Fitting a nanobody to a loop on a Sphingomonas rhamnosidase domain

A protein loop that mixes charged side chains with prolines and exposed backbone poses an awkward chemical problem. A binder has to cover the nonpolar patches while offering partners to the polar groups it takes out of water. The site here is such a surface, on an alpha-L-rhamnosidase C-terminal domain-containing protein from Sphingomonas, and the binder is a nanobody. All structures and binding effects below are computed predictions, not laboratory measurements.

Target sequence: MNSYNHYAFGAVVGFFYRRLAGIAPAAPGFRRIAVRPVWLPAVGRVAARFESPVGLIATATDGDANGLTRLTLTVPANTVVEVELLAREWREGGTPIDAHPDIRAFTRAGDLVRFEVGSGAYEFSILP

Starting nanobody: EVQLVESGGGLVQAGGSLRLSCVASGIIIKDVIMAWYRQPPGNERDWVATIRPTSTEYADSVKGRFTVSRDNAKNTLYLQMNSLEPEDTATYYCWDNLFNIWGQGTLVTVSS

The two are predicted to dock like this:
């Protein structure tokens, strides 16, 4: 079995859930990935897995009536992920995202925050 | 060259107080997001407190006991630690968001 289809975007059903998870390449070769999750209350929690040529990219989202409240993210080696979220009081592993050594290129623009993370596993959440 | 130098650590009995200082050079800290972290013996570095130009934020474990502040004239960040507990024993580090630089740390030991 050729692994081309596994590395591109997965199956058709997986494509729909990856669109809700907001996973897209930001540069050729998947070394730079954009994650812009969409929270749809009627759908609820979404988990997406994408096996890229450089490794596994995985997300899981959760939220409430006011929007997205949690994002977990797995980033493969030698990969940078650009994350875009509604501007709220986000933390990663208990640390505010604008005071976090592993979160770079942090910007706040209107209703959005944008930042970058490298390889690793992350848990973004809203303060209670 | 940017440097952050912590001082003020030491041995203190539970219930006591200490004030840590972080003197910055090569960077003007007035409008920089700065933070205190701590590393308990044998553990990972944990976030303690953040100071922003217009706000401060604290880890739940230190709220009400610790206060972060800065003196712009001295280019110095402070951490006032009150009601110290043995669990507060750690090496304390200051950090800046602009250059992502750490100080060398200052050890705080809280005895019961």
């Amino acid at each position: 079995m050729n692994s081309y289809n596994h590395y591109a975007f997965g199956a058709v059903v997986g494509f729909f859930y990856r669109r809700l998870a907001g996973i897209a390449p930001a540069a050729p070769g998947f070394r730079r990935i954009a994650v812009r999750p969409v929270w749809l209350p009627a759908v609820g929690r979404v988990a997406a897995r994408f096996e890229s040529p450089v490794g596994l990219i995985a997300t899981a989202t959760d939220g409430d009536a006011n929007g997205l409240t949690r994002l977990t993210l797995t980033v493969p080696a030698n990969t940078v992920v650009e994350v875009e979220l509604l501007a709220r009081e986000w933390r990663e592993g208990g640390t505010p995202i604008d005071a976090h050594p592993d979160i770079r290129a942090f910007t706040r623009a209107g209703d959005l925050v944008r930042f970058e993370v490298g390889s690793g596993a992350y848990e973004f959440s809203i303060l209670p | 060259e940017v440097q952050l130098v912590e001082s003020g650590g030491g041995l203190v009995q539970a219930g006591g107080s200490l004030r840590l200082s972080c003197v910055a050079s090569g960077i003007i800290i007035k409008d920089v997001i700065m933070a205190w972290y701590r590393q308990p013996p044998g553990n990972e570095r944990d976030w303690v407190a953040t100071i922003r130009p217009t706000s401060t934020e604290y880890a739940d474990s230190v709220k009400g006991r610790f206060t972060v502040s800065r003196d712009n004239a001295k280019n110095t960040l402070y951490l006032q630690m009150n009601s110290l507990e043995p669990e507060d024993t750690a090496t304390y580090y200051c950090w800046d968001n602009l250059f992502n630089i750490w100080g060398q740390g200052t050890l705080v030991t809280v005895s019961s």

Residues are numbered sequentially along each chain, not by an antibody scheme. At the start, the nanobody's CDR1 rests against target Asp98, CDR2 forms salt bridges with target Arg91 and Asp98, and CDR3 meets the stretch from Asp98 to Arg104. The binder's framework joins in through Tyr37, Trp47 and Trp102. Every mutation is in the binder, and each mutant is built from and compared with the baseline, the best design so far.

The first mutant is Leu98→Lys + Asn100→His, both in CDR3. Leu98 only grazes target Arg104, while Asn100 lies against that arginine and hydrogen-bonds to the backbone of target Pro101. Predicted affinity rises, and this becomes the baseline. The new histidine keeps the backbone bond, adds packing against Pro101 and hydrogen-bonds to Arg104, whereas Lys98 has no stable contact. The histidine looks the likelier contributor, but the pair does not separate them.

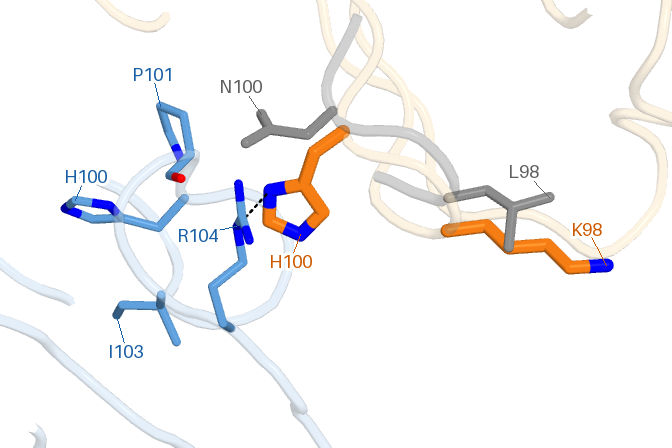
Asn100→His and Leu98→Lys beside target His100, Pro101, Ile103 and Arg104, with old side chains in gray, new ones in orange and target residues in blue. In every panel, a dashed line is a polar contact in that particular model; a bond that most other predictions lack is treated as absent in the text.

Glu57→Leu + His100→Asn replaces the CDR2 glutamate that pairs with target Arg91 and the histidine that holds target Pro101 and Arg104. Modelled binding comes out far weaker than for the baseline. The nanobody shifts: Leu57 lands on target Thr95 and Pro101, Asn100 moves to target Pro128, and binder Trp47 leaves Arg91. Changing contacts at both ends of the site may leave too little to hold it in register.

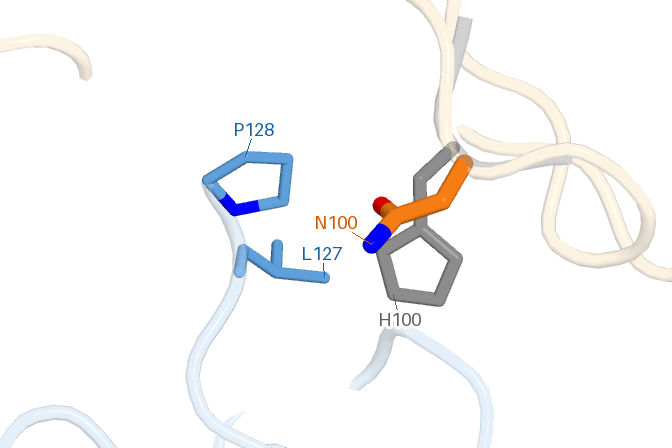
His100→Asn with target Leu127 and Pro128, the old binder overlaid on the new pose.

Ala35→Val + Glu57→Ala enlarges a CDR1 residue that just brushes target Ala99 and trims away the partner of target Arg91. The pair is predicted to be roughly neutral for binding and is not kept. The nanobody sits differently, with Val35 faintly touching target Gly93 and Gly94 and Ala57 against target Pro101, so the tie says little about either mutation in the original orientation.

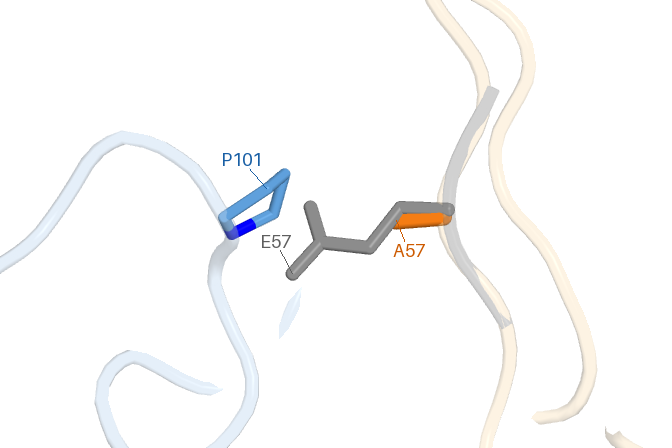
Glu57→Ala with target Pro101, the old binder overlaid on the new pose.

Next comes Glu57→Leu alone, again at the salt bridge with target Arg91. In the model, this mutant engages the target more strongly than the baseline and takes its place. Leu57 settles against target Pro96, and binder Arg52 gains a salt bridge with target Glu89. The glutamate sat close to Glu89 in the starting design, so leucine plausibly removes a repulsion while suiting the nonpolar proline ring. The earlier loss with this same leucine therefore points to His100→Asn, at least in that combination.

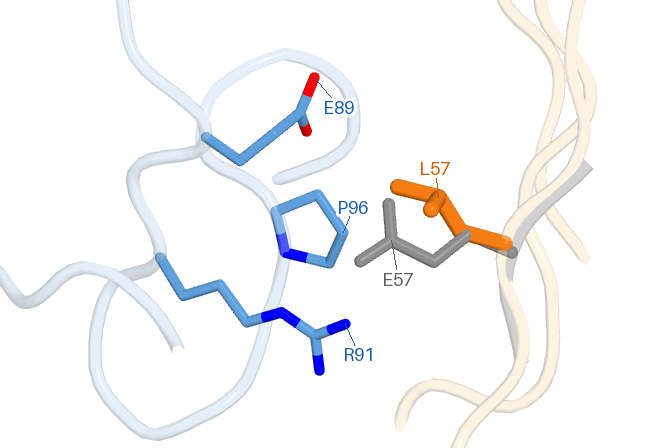
Glu57→Leu with target Glu89, Arg91 and Pro96.

Ala35→Leu + Tyr58→Lys changes residues in marginal contact with target Ala99 and Arg91, respectively. The direction for predicted binding is sharply downward. The nanobody adopts another orientation, with Leu35 against target Gly94 and Lys58, in CDR2, finding no lasting partner. Both mutants with a larger residue 35 have moved, suggesting that the original arrangement has little room there.

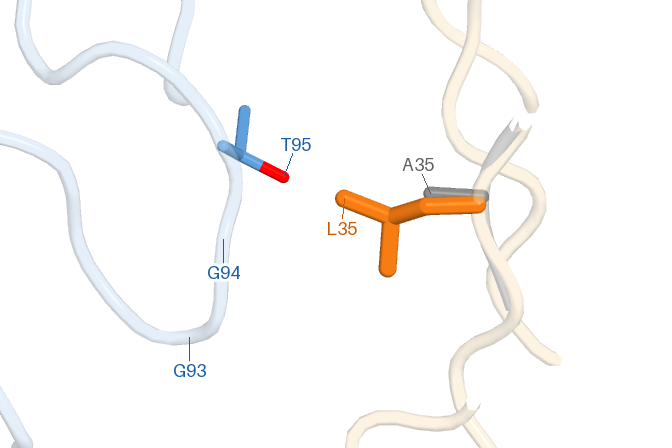
Ala35→Leu with target Gly93, Gly94 and Thr95, the old binder overlaid on the new pose.

Leu57→Asn + Trp95→Gly alters the leucine on target Pro96 and the CDR3 tryptophan that spans target Ala99, His100 and Pro101. Computed affinity falls steeply, and the nanobody cannot be placed reliably. Glycine offers nothing like the broad surface of an indole ring, a likely cause, though the polar Asn57 may also cost something.

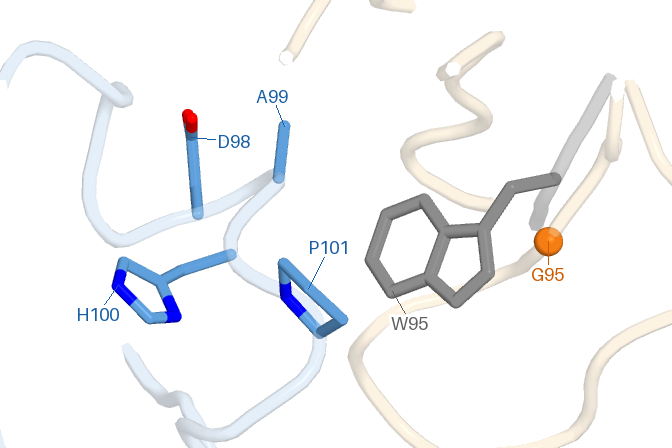
Trp95→Gly with target Asp98, Ala99, His100 and Pro101.

Arg52→Ser + His100→Tyr swaps the CDR2 arginine that bridges target Glu89 and Asp98, along with the histidine on target Pro101 and Arg104. Binding is predicted to be much weaker, and no trustworthy arrangement emerges. Serine is short and uncharged, so it presumably leaves those acids unpaired, but the tyrosine's share cannot be read from this mutant.

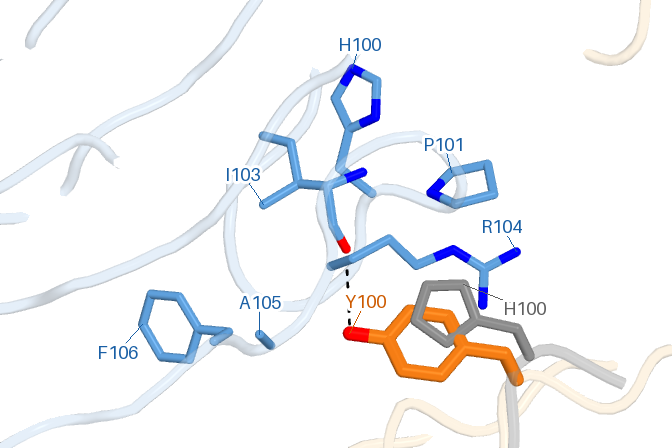
Binder His100→Tyr with target His100, Pro101 and Ile103 through Phe106.

Arg52→Ser + Leu57→Phe takes the same arginine from target Glu89 and Asp98 and puts an aromatic ring where leucine meets target Pro96. The combination is expected to be highly detrimental to binding. Its position on the target is uncertain, so there are no new contacts to interpret. The missing positive charge is the feature it shares with the previous mutant.

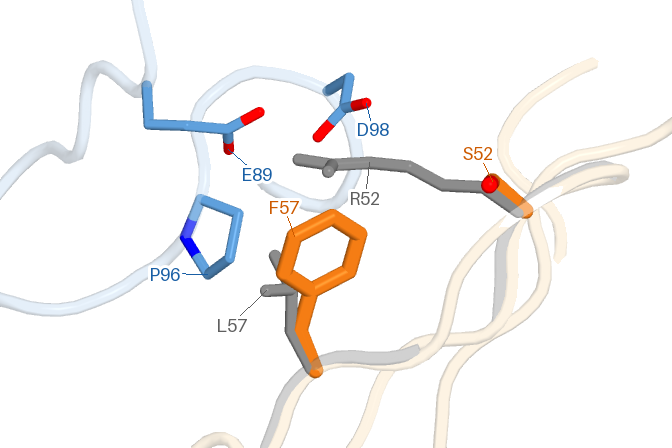
Leu57→Phe and Arg52→Ser with target Glu89, Pro96 and Asp98, the mutant overlaid on the baseline pose.

Ile33→Arg + Arg52→Tyr puts an arginine in CDR1, where isoleucine leans on target Asp98, and replaces the one paired with target Glu89 and Asp98. The modelled mutant engages the target far less strongly, with no dependable binding geometry. A positive charge nearby apparently cannot stand in for Arg52, although either new side chain could also fit poorly.

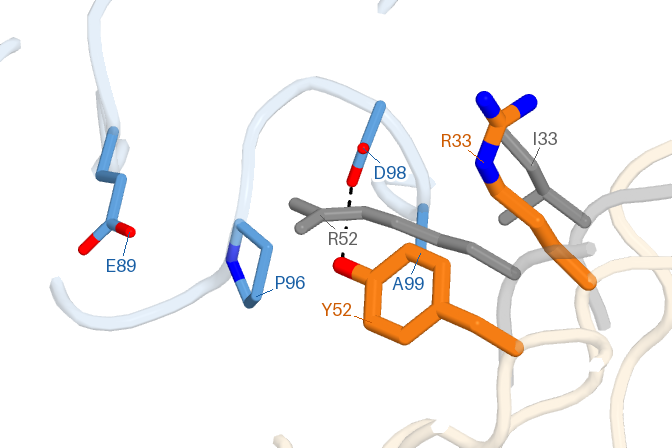
Arg52→Tyr and Ile33→Arg with target Glu89, Pro96, Asp98 and Ala99.

Ile33→Val + His100→Leu shortens the residue against target Asp98 and makes the partner of target Pro101 and Arg104 nonpolar. Predicted affinity falls. Val33 still touches Asp98, but Leu100 retains only the packing against Arg104. A leucine side chain cannot form hydrogen bonds, which probably accounts for some of the loss.

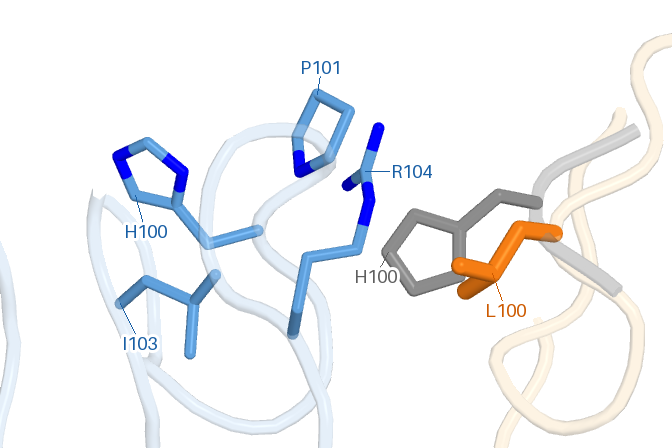
Binder His100→Leu with target His100, Pro101, Ile103 and Arg104.

Arg52→Met + Leu57→His changes the CDR2 residues that meet target Glu89 and Asp98 and target Pro96, respectively. Computed binding comes out far weaker, and the model settles on no convincing complex. Methionine has much of arginine's reach without its charge, hinting that length is not enough, though His57 may contribute.

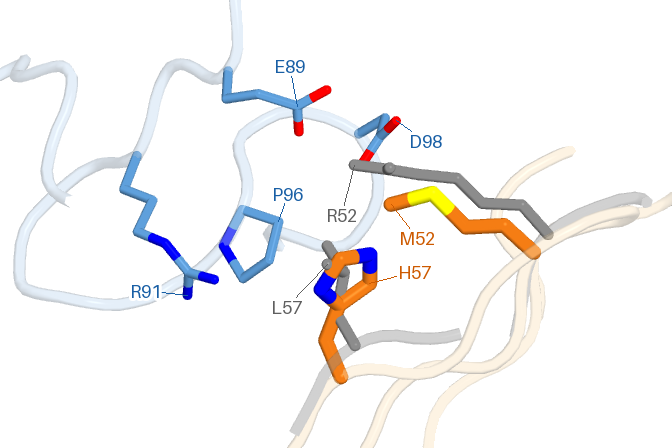
Arg52→Met and Leu57→His with target Glu89, Arg91, Pro96 and Asp98.

Ile33→Leu + His100→Phe reshapes the side chain on target Asp98 and exchanges the ring that meets target Pro101 and Arg104. This is predicted to be detrimental to binding. Leu33 touches target Asp98 and Ala99, and Phe100 still lies against Pro101 and Arg104, but the histidine's hydrogen bonds are gone. Packing alone seems insufficient at binder position 100.

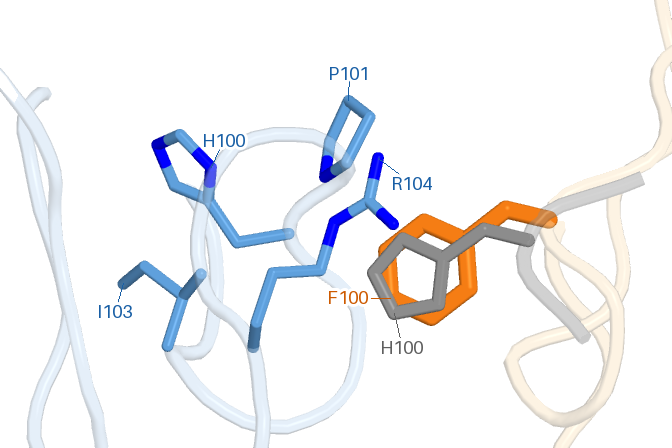
Binder His100→Phe with target His100, Pro101, Ile103 and Arg104.

Ile33→His + Thr50→Leu replaces the isoleucine on target Asp98 and a CDR2 threonine that rests on target Ala99. This mutant is computed to engage the target more strongly and becomes the baseline. His33 hydrogen-bonds to Asp98 while still lying against it, and Leu50 reaches target Pro96 as well as Ala99. Elsewhere, binder His100 trades its hydrogen bond to target Arg104 for one to the backbone of target Ile103, and binder Trp47 loses touch with target Arg91. A polar partner for the acid and a larger nonpolar one for the proline both make chemical sense, and neither can take sole credit.

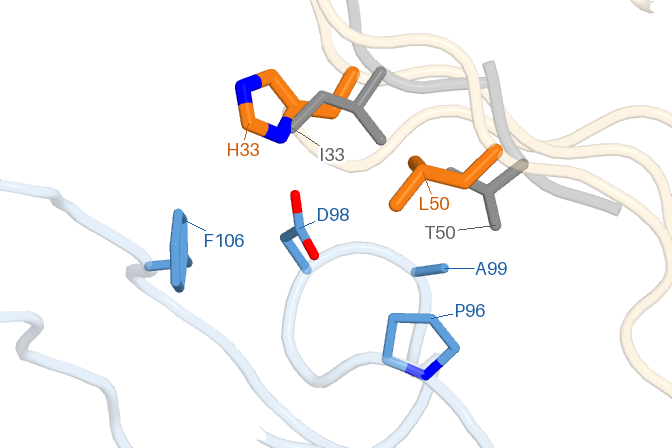
Thr50→Leu and Ile33→His with target Pro96, Asp98, Ala99 and Phe106.

His100→Tyr now comes alone, replacing a histidine that bonds to the target backbone at Pro101 and Ile103 and lies against Pro101 and Arg104. Predicted binding moves in neither direction to speak of, and the histidine stays. Tyr100 rests on Arg104 and hydrogen-bonds to the backbone of target Ala105, while binder Asn97 loses its bond to the backbone of target Asp98. The hydroxyl may compensate in a way that phenylalanine cannot. Although the baseline has since changed, this also points toward serine as the problem in Arg52→Ser + His100→Tyr.

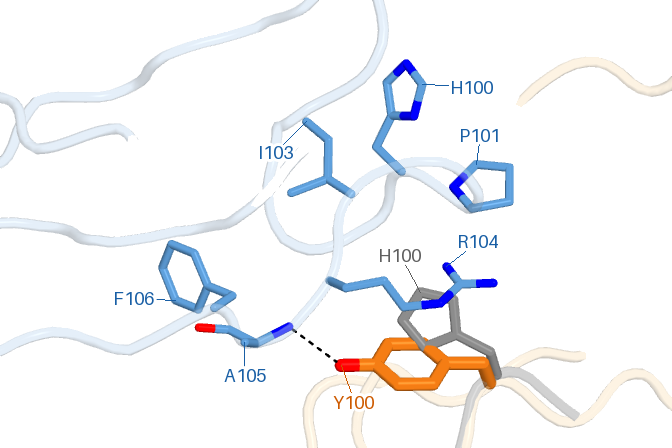
Binder His100→Tyr with target His100, Pro101, Ile103, Arg104, Ala105 and Phe106.

His33→Trp + Arg52→Pro replaces the histidine bonded to target Asp98 and the arginine that pairs with both that aspartate and target Glu89. Predicted binding comes out far weaker than for the baseline, and no reliable placement is found. Proline cannot form the salt bridges and may distort the CDR2 backbone, while the bulky tryptophan could add crowding.

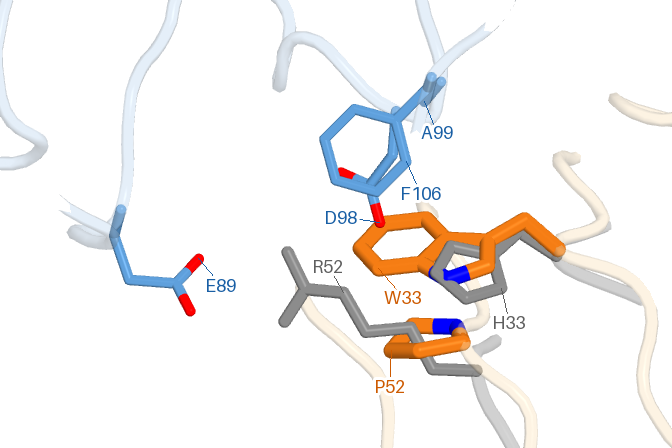
His33→Trp and Arg52→Pro with target Glu89, Asp98, Ala99 and Phe106, the mutant overlaid on the baseline pose.

Leu57→Tyr + Trp95→Arg changes the leucine now touching target Glu89 and Pro96 and the tryptophan covering target Asp98 through Pro101. Modelled affinity drops a long way. Tyr57 only skims target Glu89 and Arg91, and Arg95 bonds to the Pro101 backbone without reproducing the tryptophan's packing. Binder Tyr37 and Trp47 gain packing against target Ala99, but binder Asn97 loses its bond to Asp98 and binder His100 lets go of Pro101. The new contacts seem a poor exchange for the disrupted CDR3 surface.

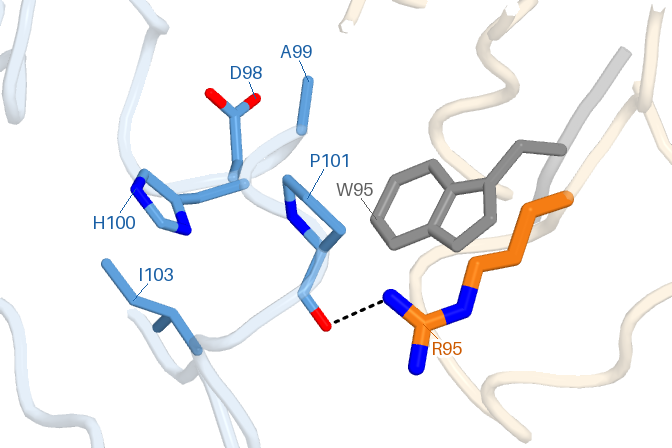
Trp95→Arg with target Asp98, Ala99, His100, Pro101 and Ile103.

Leu50→Ser puts a small polar residue where leucine rests against target Pro96 and Ala99. It is predicted to be detrimental to binding, and the leucine stays. Ser50 only just reaches those two residues, suggesting that nonpolar bulk is useful here.

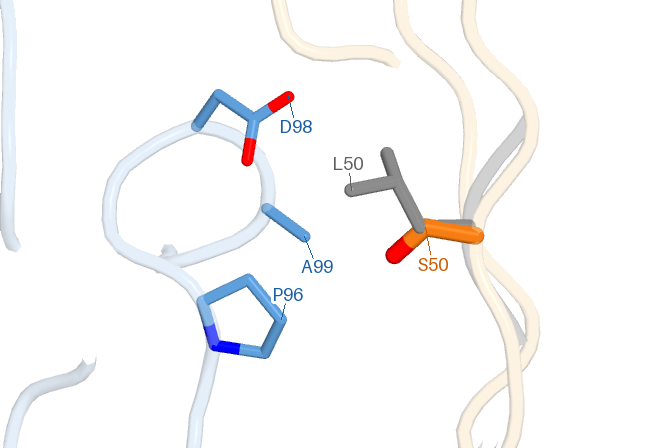
Leu50→Ser with target Pro96, Asp98 and Ala99.

The best design overall carries Ile33→His + Thr50→Leu + Glu57→Leu + Leu98→Lys + Asn100→His. Its predicted binding is far stronger than that of the starting nanobody, and its interface is modelled with confidence.

Final nanobody: EVQLVESGGGLVQAGGSLRLSCVASGIIIKDVHMAWYRQPPGNERDWVALIRPTSTLYADSVKGRFTVSRDNAKNTLYLQMNSLEPEDTATYYCWDNKFHIWGQGTLVTVSS

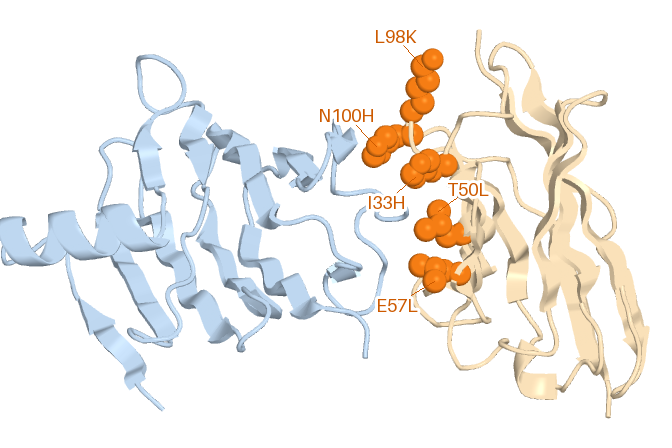
The final complex, with the target in pale blue, the binder in pale orange and the side chains that differ from the start as orange spheres.

The predictions favor a binder with arginine at position 52 to pair with target Glu89 and Asp98, and a broad aromatic, Trp95, lying across target Asp98 through Pro101. Every mutant lacking either fares far worse in the model, though each also carries a second mutation. Around target Pro96, they favor medium-sized nonpolar side chains, with leucine at binder positions 50 and 57. At binder positions 33 and 100, rings that both pack and hydrogen-bond look best: histidine against target Asp98, and histidine, or about equally tyrosine, beside target Arg104. Binder Tyr37, Trp47, Asn97 and Trp102 complete the interface but are untested, and Lys98 has no evident role.

The predictions argue against an acid at binder position 57, a small polar residue at 50 and, more tentatively, a purely nonpolar side chain at 100. Extra bulk at 35 also deserves caution, since both mutants that add it sit differently on the target.